The target is a tyrosine-type recombinase/integrase from Streptococcus.

Target sequence: MLTYHQSTTVNDDPFIHPEYLNFVKISSKKPLHKSRVAIHLIAVTGLRFSEAMGVDLTDIDRDNKLIHITKTYKVYGKSKGYAPTKNPSSLRDVPISQETIKLLDEYIATFRPVQRIIEGLSNTAANKALKRLVGRDVHVHSLRYIVK

Starting minibinder sequence: MSEEEVREMLRQSERMMRAFERVADELEAEGVSEEVIKQLQYAFNQGLYAYQDNGGRMTYEEFKREVLQYVDEDVRPLMEEVIRRAFEIVQNQ

Predicted starting complex, target first:
Amino acid sequence: MLTYHQSTTVNDDPFIHPEYLNFVKISSKKPLHKSRVAIHLIAVTGLRFSEAMGVDLTDIDRDNKLIHITKTYKVYGKSKGYAPTKNPSSLRDVPISQETIKLLDEYIATFRPVQRIIEGLSNTAANKALKRLVGRDVHVHSLRYIVK
Amino acid sequence: MSEEEVREMLRQSERMMRAFERVADELEAEGVSEEVIKQLQYAFNQGLYAYQDNGGRMTYEEFKREVLQYVDEDVRPLMEEVIRRAFEIVQNQ
């Protein structure tokens, strides 16, 4: 777990650990939509955006409280679609909490995805949603380093 | 990595993404389509993950090579220009 001293300089700092903890609590209790579920998932798992976009319904292992990470999804361009993970070490099982499972189940029951749990979400939309939630000019790629 | 090294790496990756966003705003004003800009942002984001995976020790050429694999072939010249302009912004701060 990363530990760091607070900075009063706002423009250049990554996520502050206490701010991250508040964000996770707040995001898990807000009304659902694609961006918020994606942000929550990335924040609690440390997934890359493309890994999160590649998570299928069948990748959620509720009995073991895991998500199986076996592929990514490229969301733009002529080669849009499933793609391998970048490195062999990116193939992994990522633990998730019961709270996260409840959030995912509520989302799935509401939006009824057929394969990928999150479809049609851009990096742009995810980043805009994150900035609104946090109130700072930060991006989803920073979330993976302040996990656990 | 030390906590200080991780924080500095994350600060740098955030500076790079903000610089990209400034370039993207300029491209939008020049009439570049939203679809192309979204592709550019997706690819740039992939480059930043690679930057993080390398502990913040990625050369300009390595970063460019990484990013270019995520855009369509006909978008690559624009992506190269975007990367150049973004790094120029970061260097001039």
């Amino acid at each position: 777990m990363l530990t760091y001293h607070q900075s009063t300089t706002v423009n250049d700092d990554p996520f502050i650990h206490p701010e991250y903890l508040n964000f996770v609590k707040i995001s898990s209790k807000k009304p659902l939509h694609k961006s918020r579920v994606a942000i929550h998932l990335i924040a609690v798992t440390g997934l890359r955006f493309s890994e999160a976009m590649g998570v299928d319904l069948t990748d959620i292992d509720r009995d073991n409280k895991l998500i199986h990470i076996t592929k990514t999804y490229k969301v733009y361009g002529k080669s849009k679609g499933y793609a391998p993970t970048k490195n062999p070490s990116s193939l992994r099982d990522v633990p998730i909490s019961q709270e996260t499972i409840k959030l995912l189940d509520e989302y799935i029951a509401t939006f009824r995805p057929v394969q990928r749990i999150i479809e049609g979400l851009s990096n742009t939309a995810a980043n805009k949603a994150l900035k609104r939630l946090v109130g700072r000019d930060v991006h989803v790629h920073s979330l993976r380093y302040i996990v656990k | 990595m030390s906590e200080e090294e991780v924080r500095e790496m994350l600060r740098q990756s955030e500076r790079m993404m903000r610089a990209f966003e400034r370039v993207a705003d300029e491209l939008e004003a020049e009439g570049v389509s939203e679809e192309v800009i979204k592709q550019l942002q997706y690819a740039f984001n992939q480059g930043l993950y690679a930057y993080q995976d390398n502990g913040g020790r990625m050369t300009y050429e390595e970063f460019k090579r990484e990013v270019l694999q995520y855009v369509d072939e006909d978008v690559r010249p624009l992506m190269e220009e975007v990367i150049r302009r973004a790094f120029e912004i970061v260097q001039n701060q």

All structures and effects on binding described here come from computational prediction, not laboratory measurement.

## Design 1

How does mutating the starting binder's Ser13 to His and Tyr49 to Asp rate for binding?

Harmful, the prediction says. In helix 1, His13 touches the target's His141 but loses serine's hydrogen bond to it. In helix 2, Asp49 gains a salt bridge to target Arg144 but gives up tyrosine's contacts with His141 and the Phe49 backbone. The charge pair probably cannot repay these losses.

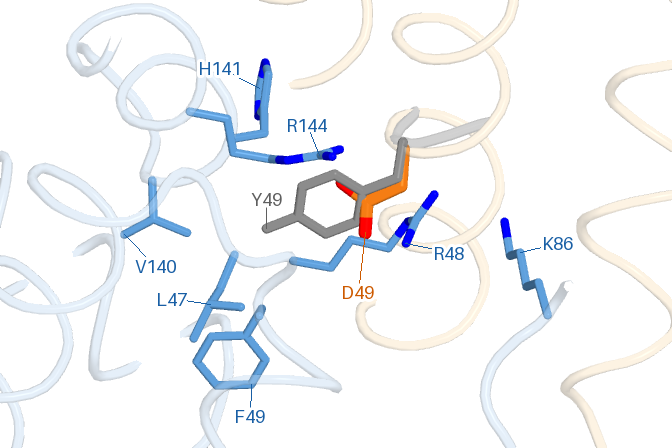
Tyr49 to Asp, with the old side chain gray, the new one orange, and target residues including Arg48, His141 and Arg144 blue. Here and below, any dashes link polar atoms that lie close in one sampled model; some don't hold up in repeat predictions, and the text doesn't count them.

## Design 2

True or false: Leu10 to Lys, Met17 to Leu, Tyr49 to His and Asp74 to Asn together strengthen binding?

False; predicted binding is far weaker. The binder cannot be placed reliably, so its new contacts are unknown. One plausible cost is putting a charge where Leu10 lay against the target's Pro14 and Tyr145.

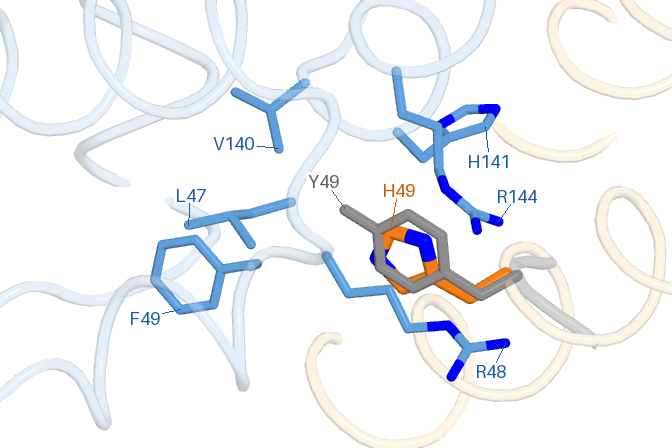
Tyr49 to His, overlaid on the earlier pose, near target Arg48, His141 and Arg144.

## Design 3

Is combining Arg7 to Lys, Glu35 to Arg, Gln52 to Met and Asp53 to Glu affinity-enhancing, affinity-reducing or neutral?

Affinity-reducing, as modelled. Lys7 loses arginine's salt bridge to target Asp13, and Arg35 leaves target Tyr76. Met52 rests against the target's His141 and Tyr145 without glutamine's hydrogen bonds, while Glu53 preserves the salt bridges to Arg48 and Arg144. No single loss can be blamed.

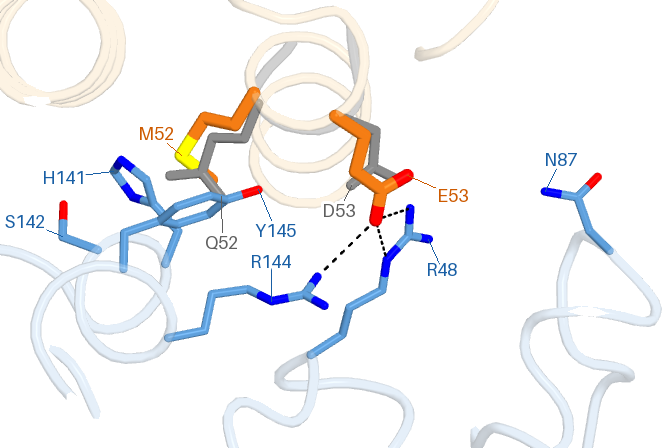
Gln52 to Met and Asp53 to Glu near target Arg48, His141, Arg144 and Tyr145.

## Design 4

How does predicted affinity change with Met17 to Phe, Leu27 to Val and Lys38 to Glu?

It rises, and this becomes the working design. Phe17 keeps methionine's contacts with the target's His139 and His141, where an aromatic ring may fit better. Glu38 stays against target Tyr76 and adds a hydrogen bond to Thr124. Position 27 makes no lasting contact before or after.

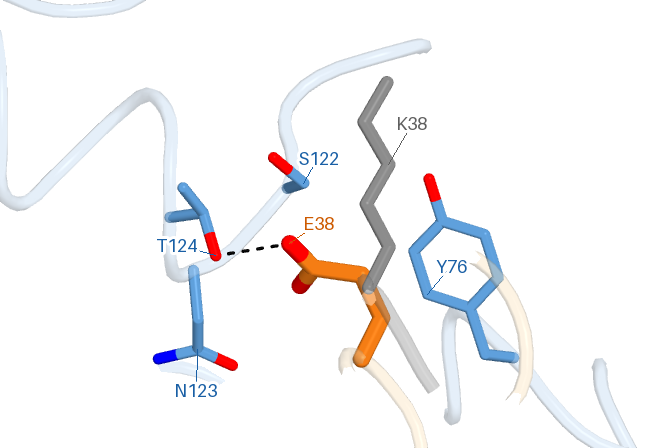
Lys38 to Glu beside target Tyr76 and Thr124.

## Design 5

What is the net effect of giving the working design Glu21 to Phe, Arg22 to Tyr and Asn45 to Asp?

A large predicted loss in binding, with no dependable placement. Phenylalanine cannot reproduce Glu21's salt bridge to target Lys131 or hydrogen bond to His139. Asp45 also puts a charge where asparagine grazed the target's Asn123 and His141. Either could contribute.

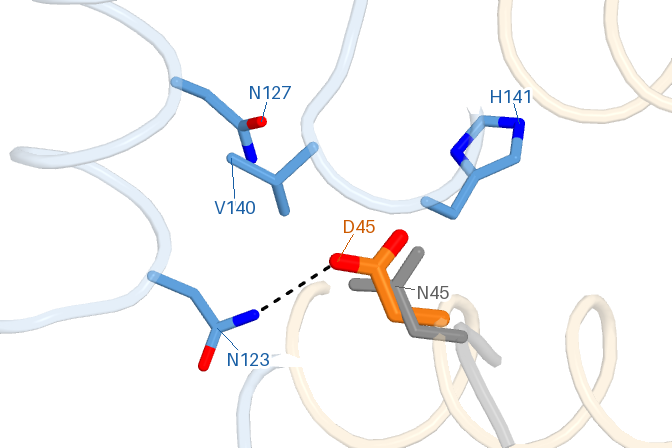
Asn45 to Asp near target Asn123 and His141.

## Design 6

Do Glu38 to Phe, Leu48 to Phe, Tyr70 to Leu and Gln93 to Glu improve binding?

No, predicted binding is much worse. Phe38 lies against the target's Tyr76, Ser122 and Thr124 but loses the hydrogen bond to Thr124. Phe48 still meets target His141, Leu70 retains its backbone bond to Lys74, and position 93 stays clear. These modest changes do not explain so large a drop.

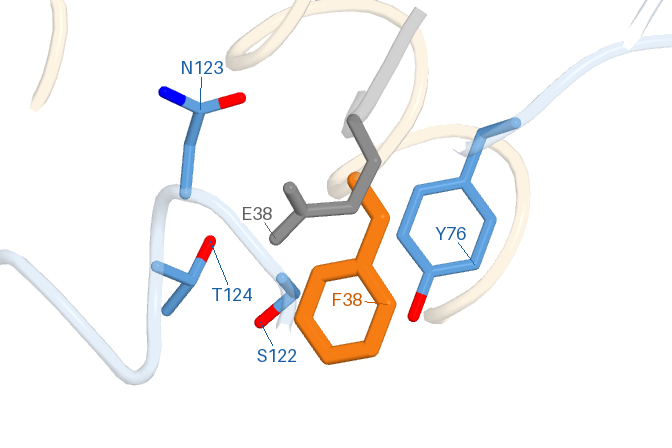
Glu38 to Phe near target Tyr76, Ser122 and Thr124.

## Design 7

How would you rate Arg7 to Gln, Arg22 to Leu, Glu66 to Ala and Tyr70 to Pro?

Very harmful to predicted binding. Arg7 hydrogen-bonded to the backbone of target Pro14 and touched Ile16, whereas Gln7 only brushes Pro14. Positions 22 and 66 make no lasting contact here. Pro70 keeps the backbone bond to target Lys74, but proline may strain the binder's helix 3.

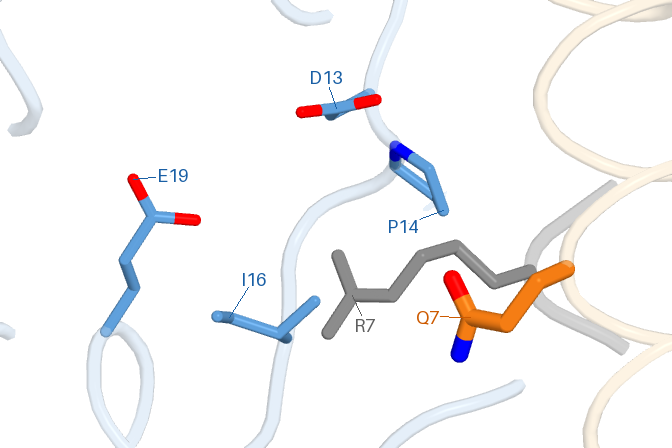
Arg7 to Gln near target Pro14 and Ile16.

## Design 8

True or false: Leu10 to Val, Gln39 to Met, Gln41 to Glu and Gln46 to Glu strengthen binding?

True; predicted binding improves, and all are carried forward. Glu41 extends glutamine's hydrogen bonding from the target's Thr124 side chain to that residue's backbone and Asn127, a polar patch that seems suited to a carboxylate. Met39 settles against target Tyr76, and Val10 touches Phe15 and Tyr145. Glu46 loses a hydrogen bond to target Arg48. Individual contributions remain unresolved.

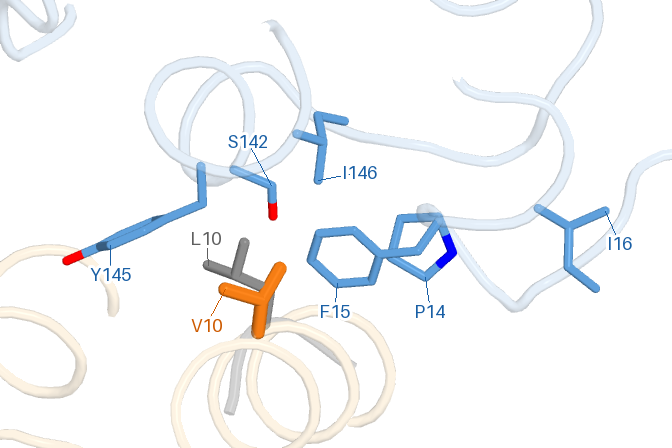
Leu10 to Val near target Pro14, Phe15 and Tyr145.

## Design 9

Would you class Phe17 to Arg, Arg18 to Leu and Asp72 to Ser as affinity-enhancing, affinity-reducing or neutral?

Strongly affinity-reducing in the prediction, which finds no trustworthy arrangement. Arg17 replaces the ring against the target's His139 and His141 with a flexible, charged chain. Leucine cannot make Arg18's side-chain hydrogen bonds to the backbone at target Asp12 and Asp137. Ser72 shortens a loop residue that met target Gly77 and Lys78.

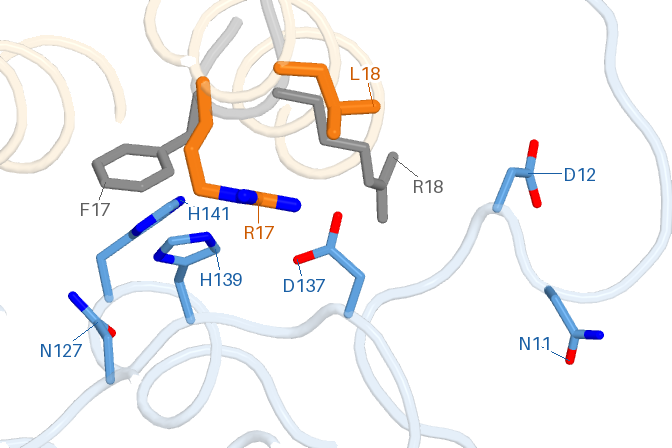
Phe17 to Arg and Arg18 to Leu near target Asp12, Asp137, His139 and His141.

## Design 10

What happens to predicted affinity with Glu14 to Ile, Glu21 to Lys, Met39 to Gln and Tyr42 to Val?

It falls sharply. Ile14 loses glutamate's hydrogen bonds to the target's His139 and Ser142, and Lys21 loses the pairing with Lys131. Gln39 shifts from target Tyr76 to Gly77, while Val42 appears too small to replace tyrosine against Phe49 and Lys74 through Tyr76. Both main binding helices give up contacts.

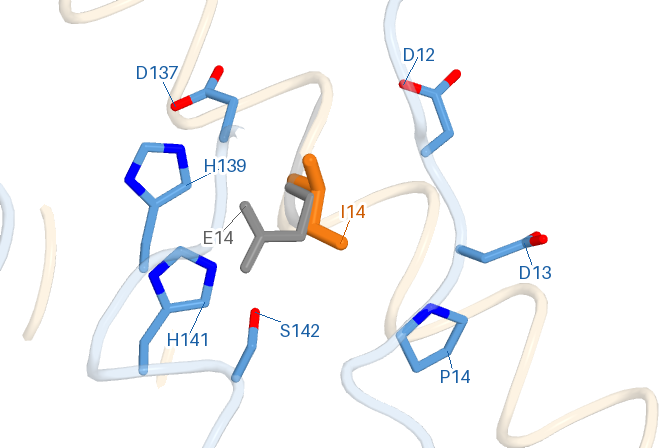
Glu14 to Ile near target His139 and Ser142.

## Design 11

What net effect do Asn45 to Met and Gln52 to Met have?

A predicted gain in binding, giving a new working design. Met45 keeps contact with target Asn123 and reaches Phe49, a suitable partner for a nonpolar chain. Met52 stays against target Tyr145 but drops the hydrogen bond to Arg144. Met52 also appeared in the weaker design 3, so Met45 is the more tempting explanation, though neither is tested alone.

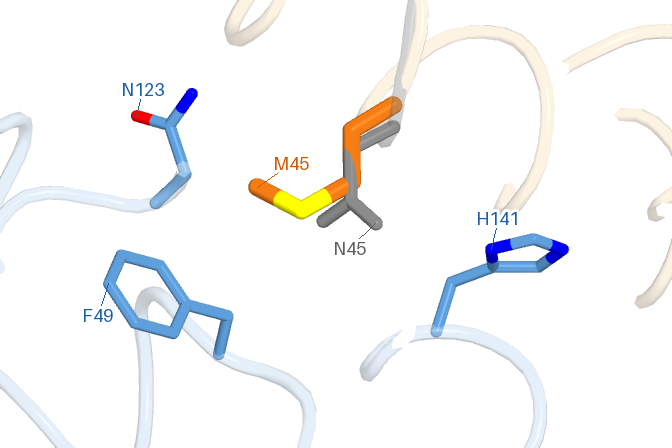
Asn45 to Met near target Phe49 and Asn123.

## Design 12

Is binding improved by Arg7 to Phe, Arg18 to Tyr, Leu48 to Pro and Asp53 to Gly?

No, it is predicted to be far worse, and the binder shifts position. Gly53 forfeits the salt bridges to the target's Arg48 and Arg144. Tyr18 touches target Asp137 without bonding to its backbone, and position 7 has no stable contact either way. Proline and glycine may also destabilize helix 2.

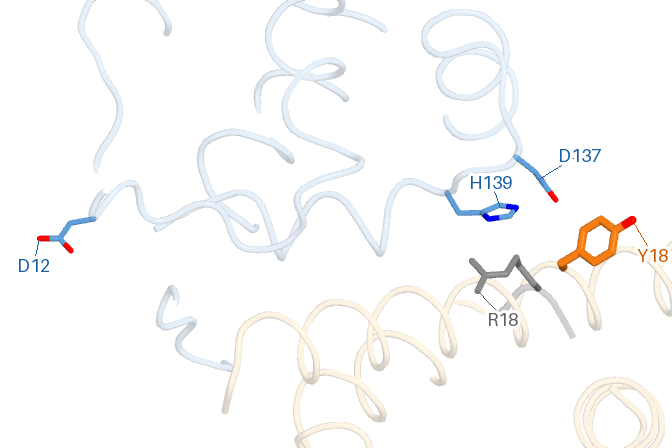
Arg18 to Tyr beside target Asp137.

## Design 13

How do Arg11 to Glu, Met45 to His and Asp72 to Glu rate?

Harmful, according to the model. Glu11 loses the salt bridge to target Asp13, which now shares its charge. His45 hydrogen-bonds to target Asn123 and touches His141 but leaves Phe49, consistent with a preference for nonpolar contact here. Glu72 retains the bond to the backbone of target Lys78.

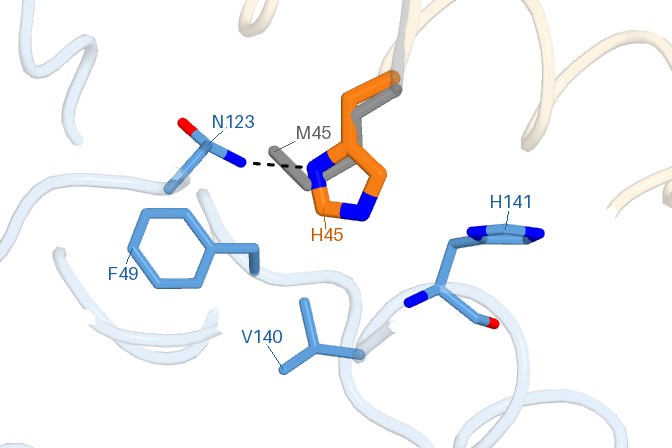
Met45 to His near target Phe49, Asn123 and His141.

## Design 14

True or false: Glu21 to Arg, Glu38 to Val and Asp72 to Asn strengthen binding?

False; predicted binding is essentially unchanged, so the working design stays. Arg21 abandons the target's Lys131 and His139, and Asn72 loses the bond to the Lys78 backbone. Val38 sits more closely against target Tyr76 and Thr124, perhaps compensating. Glu21's salt bridge therefore looks dispensable here, possibly because glutamate also sat near the negative target Asp137.

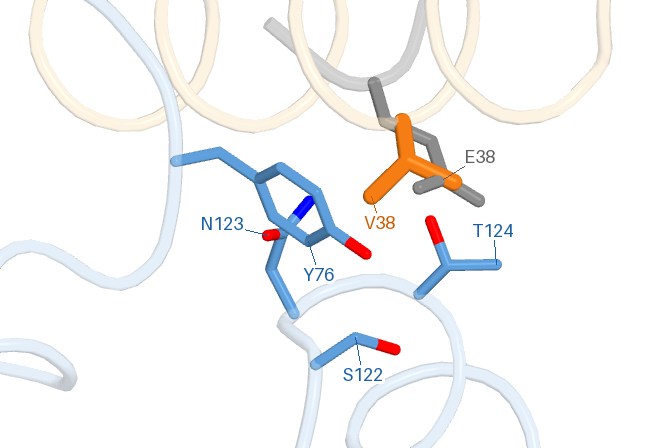
Glu38 to Val near target Tyr76, Asn123 and Thr124.

## Design 15

Does the variant with Ser13 to Leu, Glu21 to Asp, Met39 to Phe and Tyr49 to His enhance affinity, reduce it or leave it alone?

It greatly reduces predicted affinity, and no reliable complex emerges. Leucine cannot make Ser13's hydrogen bond to target His141, and histidine may not span Tyr49's site across the target's Arg48, Phe49, His141 and Arg144. Every replacement of Tyr49 so far accompanies a loss, though always alongside other mutations.

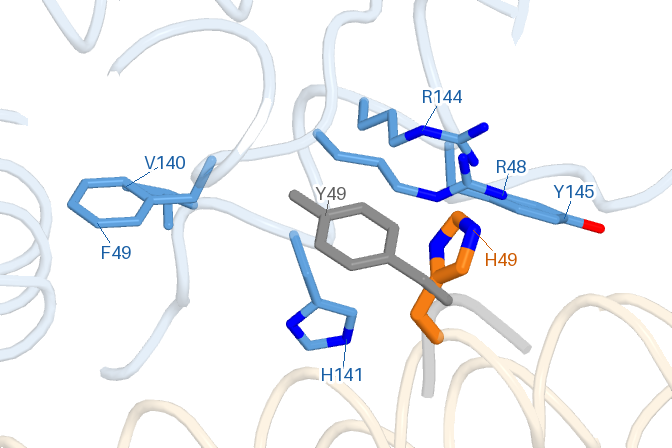
Tyr49 to His near target Arg48, Phe49, His141 and Arg144.

## Design 16

How does predicted affinity respond to Val10 to Met and Arg11 to Tyr?

It holds about steady, and neither mutation is kept. Met10 leaves target Phe15 but spreads across Pro14, Ser142, Tyr145 and Ile146. Tyr11 trades the salt bridge with target Asp13 for a hydrogen bond to the Ser7 backbone and contact with Asp12. The gains and losses may cancel.

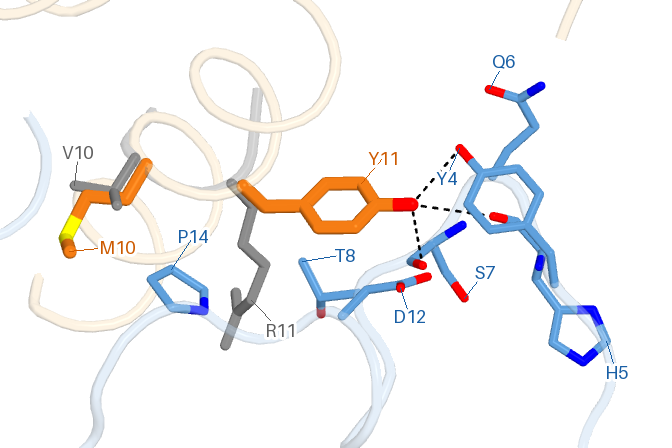
Val10 to Met and Arg11 to Tyr near target Ser7, Asp12 and Pro14.

## Design 17

What is the net result of Arg7 to Gln and Glu46 to Pro?

A large predicted loss in binding. Gln7 gains contact with target Phe15, and Glu46 had only skimmed Ser50, so direct contacts explain little. Proline probably distorts helix 2: the binder's Tyr42, Met45 and Tyr49 lose contact with the target's Asn123, Phe49 and Arg144, respectively.

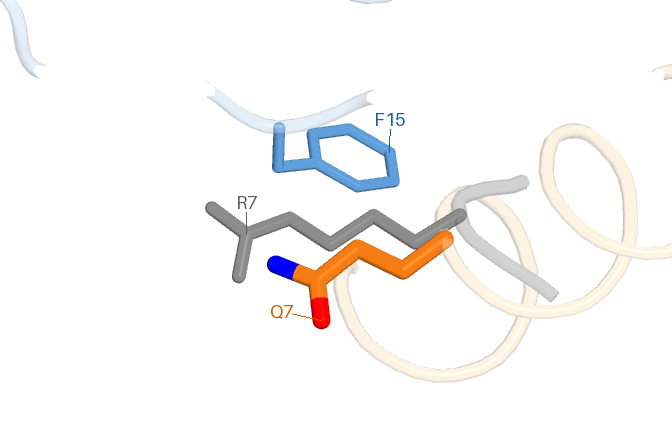
Arg7 to Gln beside target Phe15.

## What the predictions favor

Design 11 is the best overall, with far better predicted binding than the start and a confidently modelled interface. It carries the mutations from designs 4, 8 and 11.

Final sequence: MSEEEVREMVRQSERMFRAFERVADEVEAEGVSEEVIEMLEYAFMEGLYAYMDNGGRMTYEEFKREVLQYVDEDVRPLMEEVIRRAFEIVQNQ

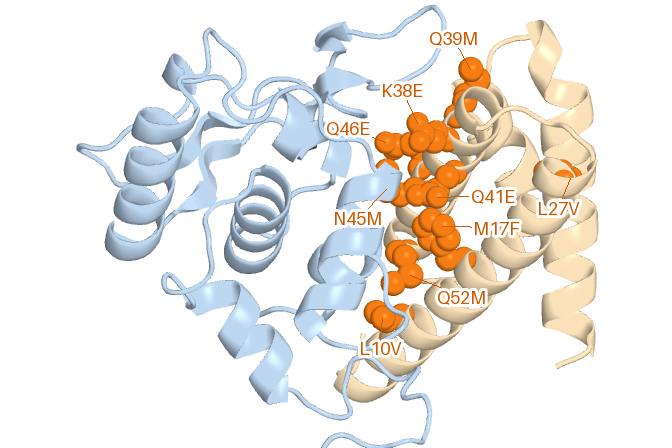
The final complex, with the target pale blue, the binder pale orange and side chains that differ from the start as orange spheres.

Because mutations come in groups, the preferences at single positions are inferences. In helix 1, the predictions favor surrounding the target's His139 and His141 with a small hydrogen-bonding residue at 13, a carboxylate at 14 and an aromatic ring at 17. Arg18 bonds to the neighboring target backbone at Asp137, and a nonpolar residue at 10 meets Tyr145.

In helix 2, they favor Glu41 for the target's polar Asn123, Thr124 and Asn127, and an acid at 53 for its Arg48 and Arg144. Tyrosines at 42 and 49 provide broad contact, while methionines at 39, 45 and 52 meet the target's aromatic Tyr76, Phe49 and Tyr145.

Binder positions 11, 21, 38 and 72 tolerate some substitutions. The changes to avoid are prolines within helices, positive charges at 10 or 17, smaller residues replacing Tyr42 or Tyr49, and loss of the polar groups at 13, 14, 18 and 53.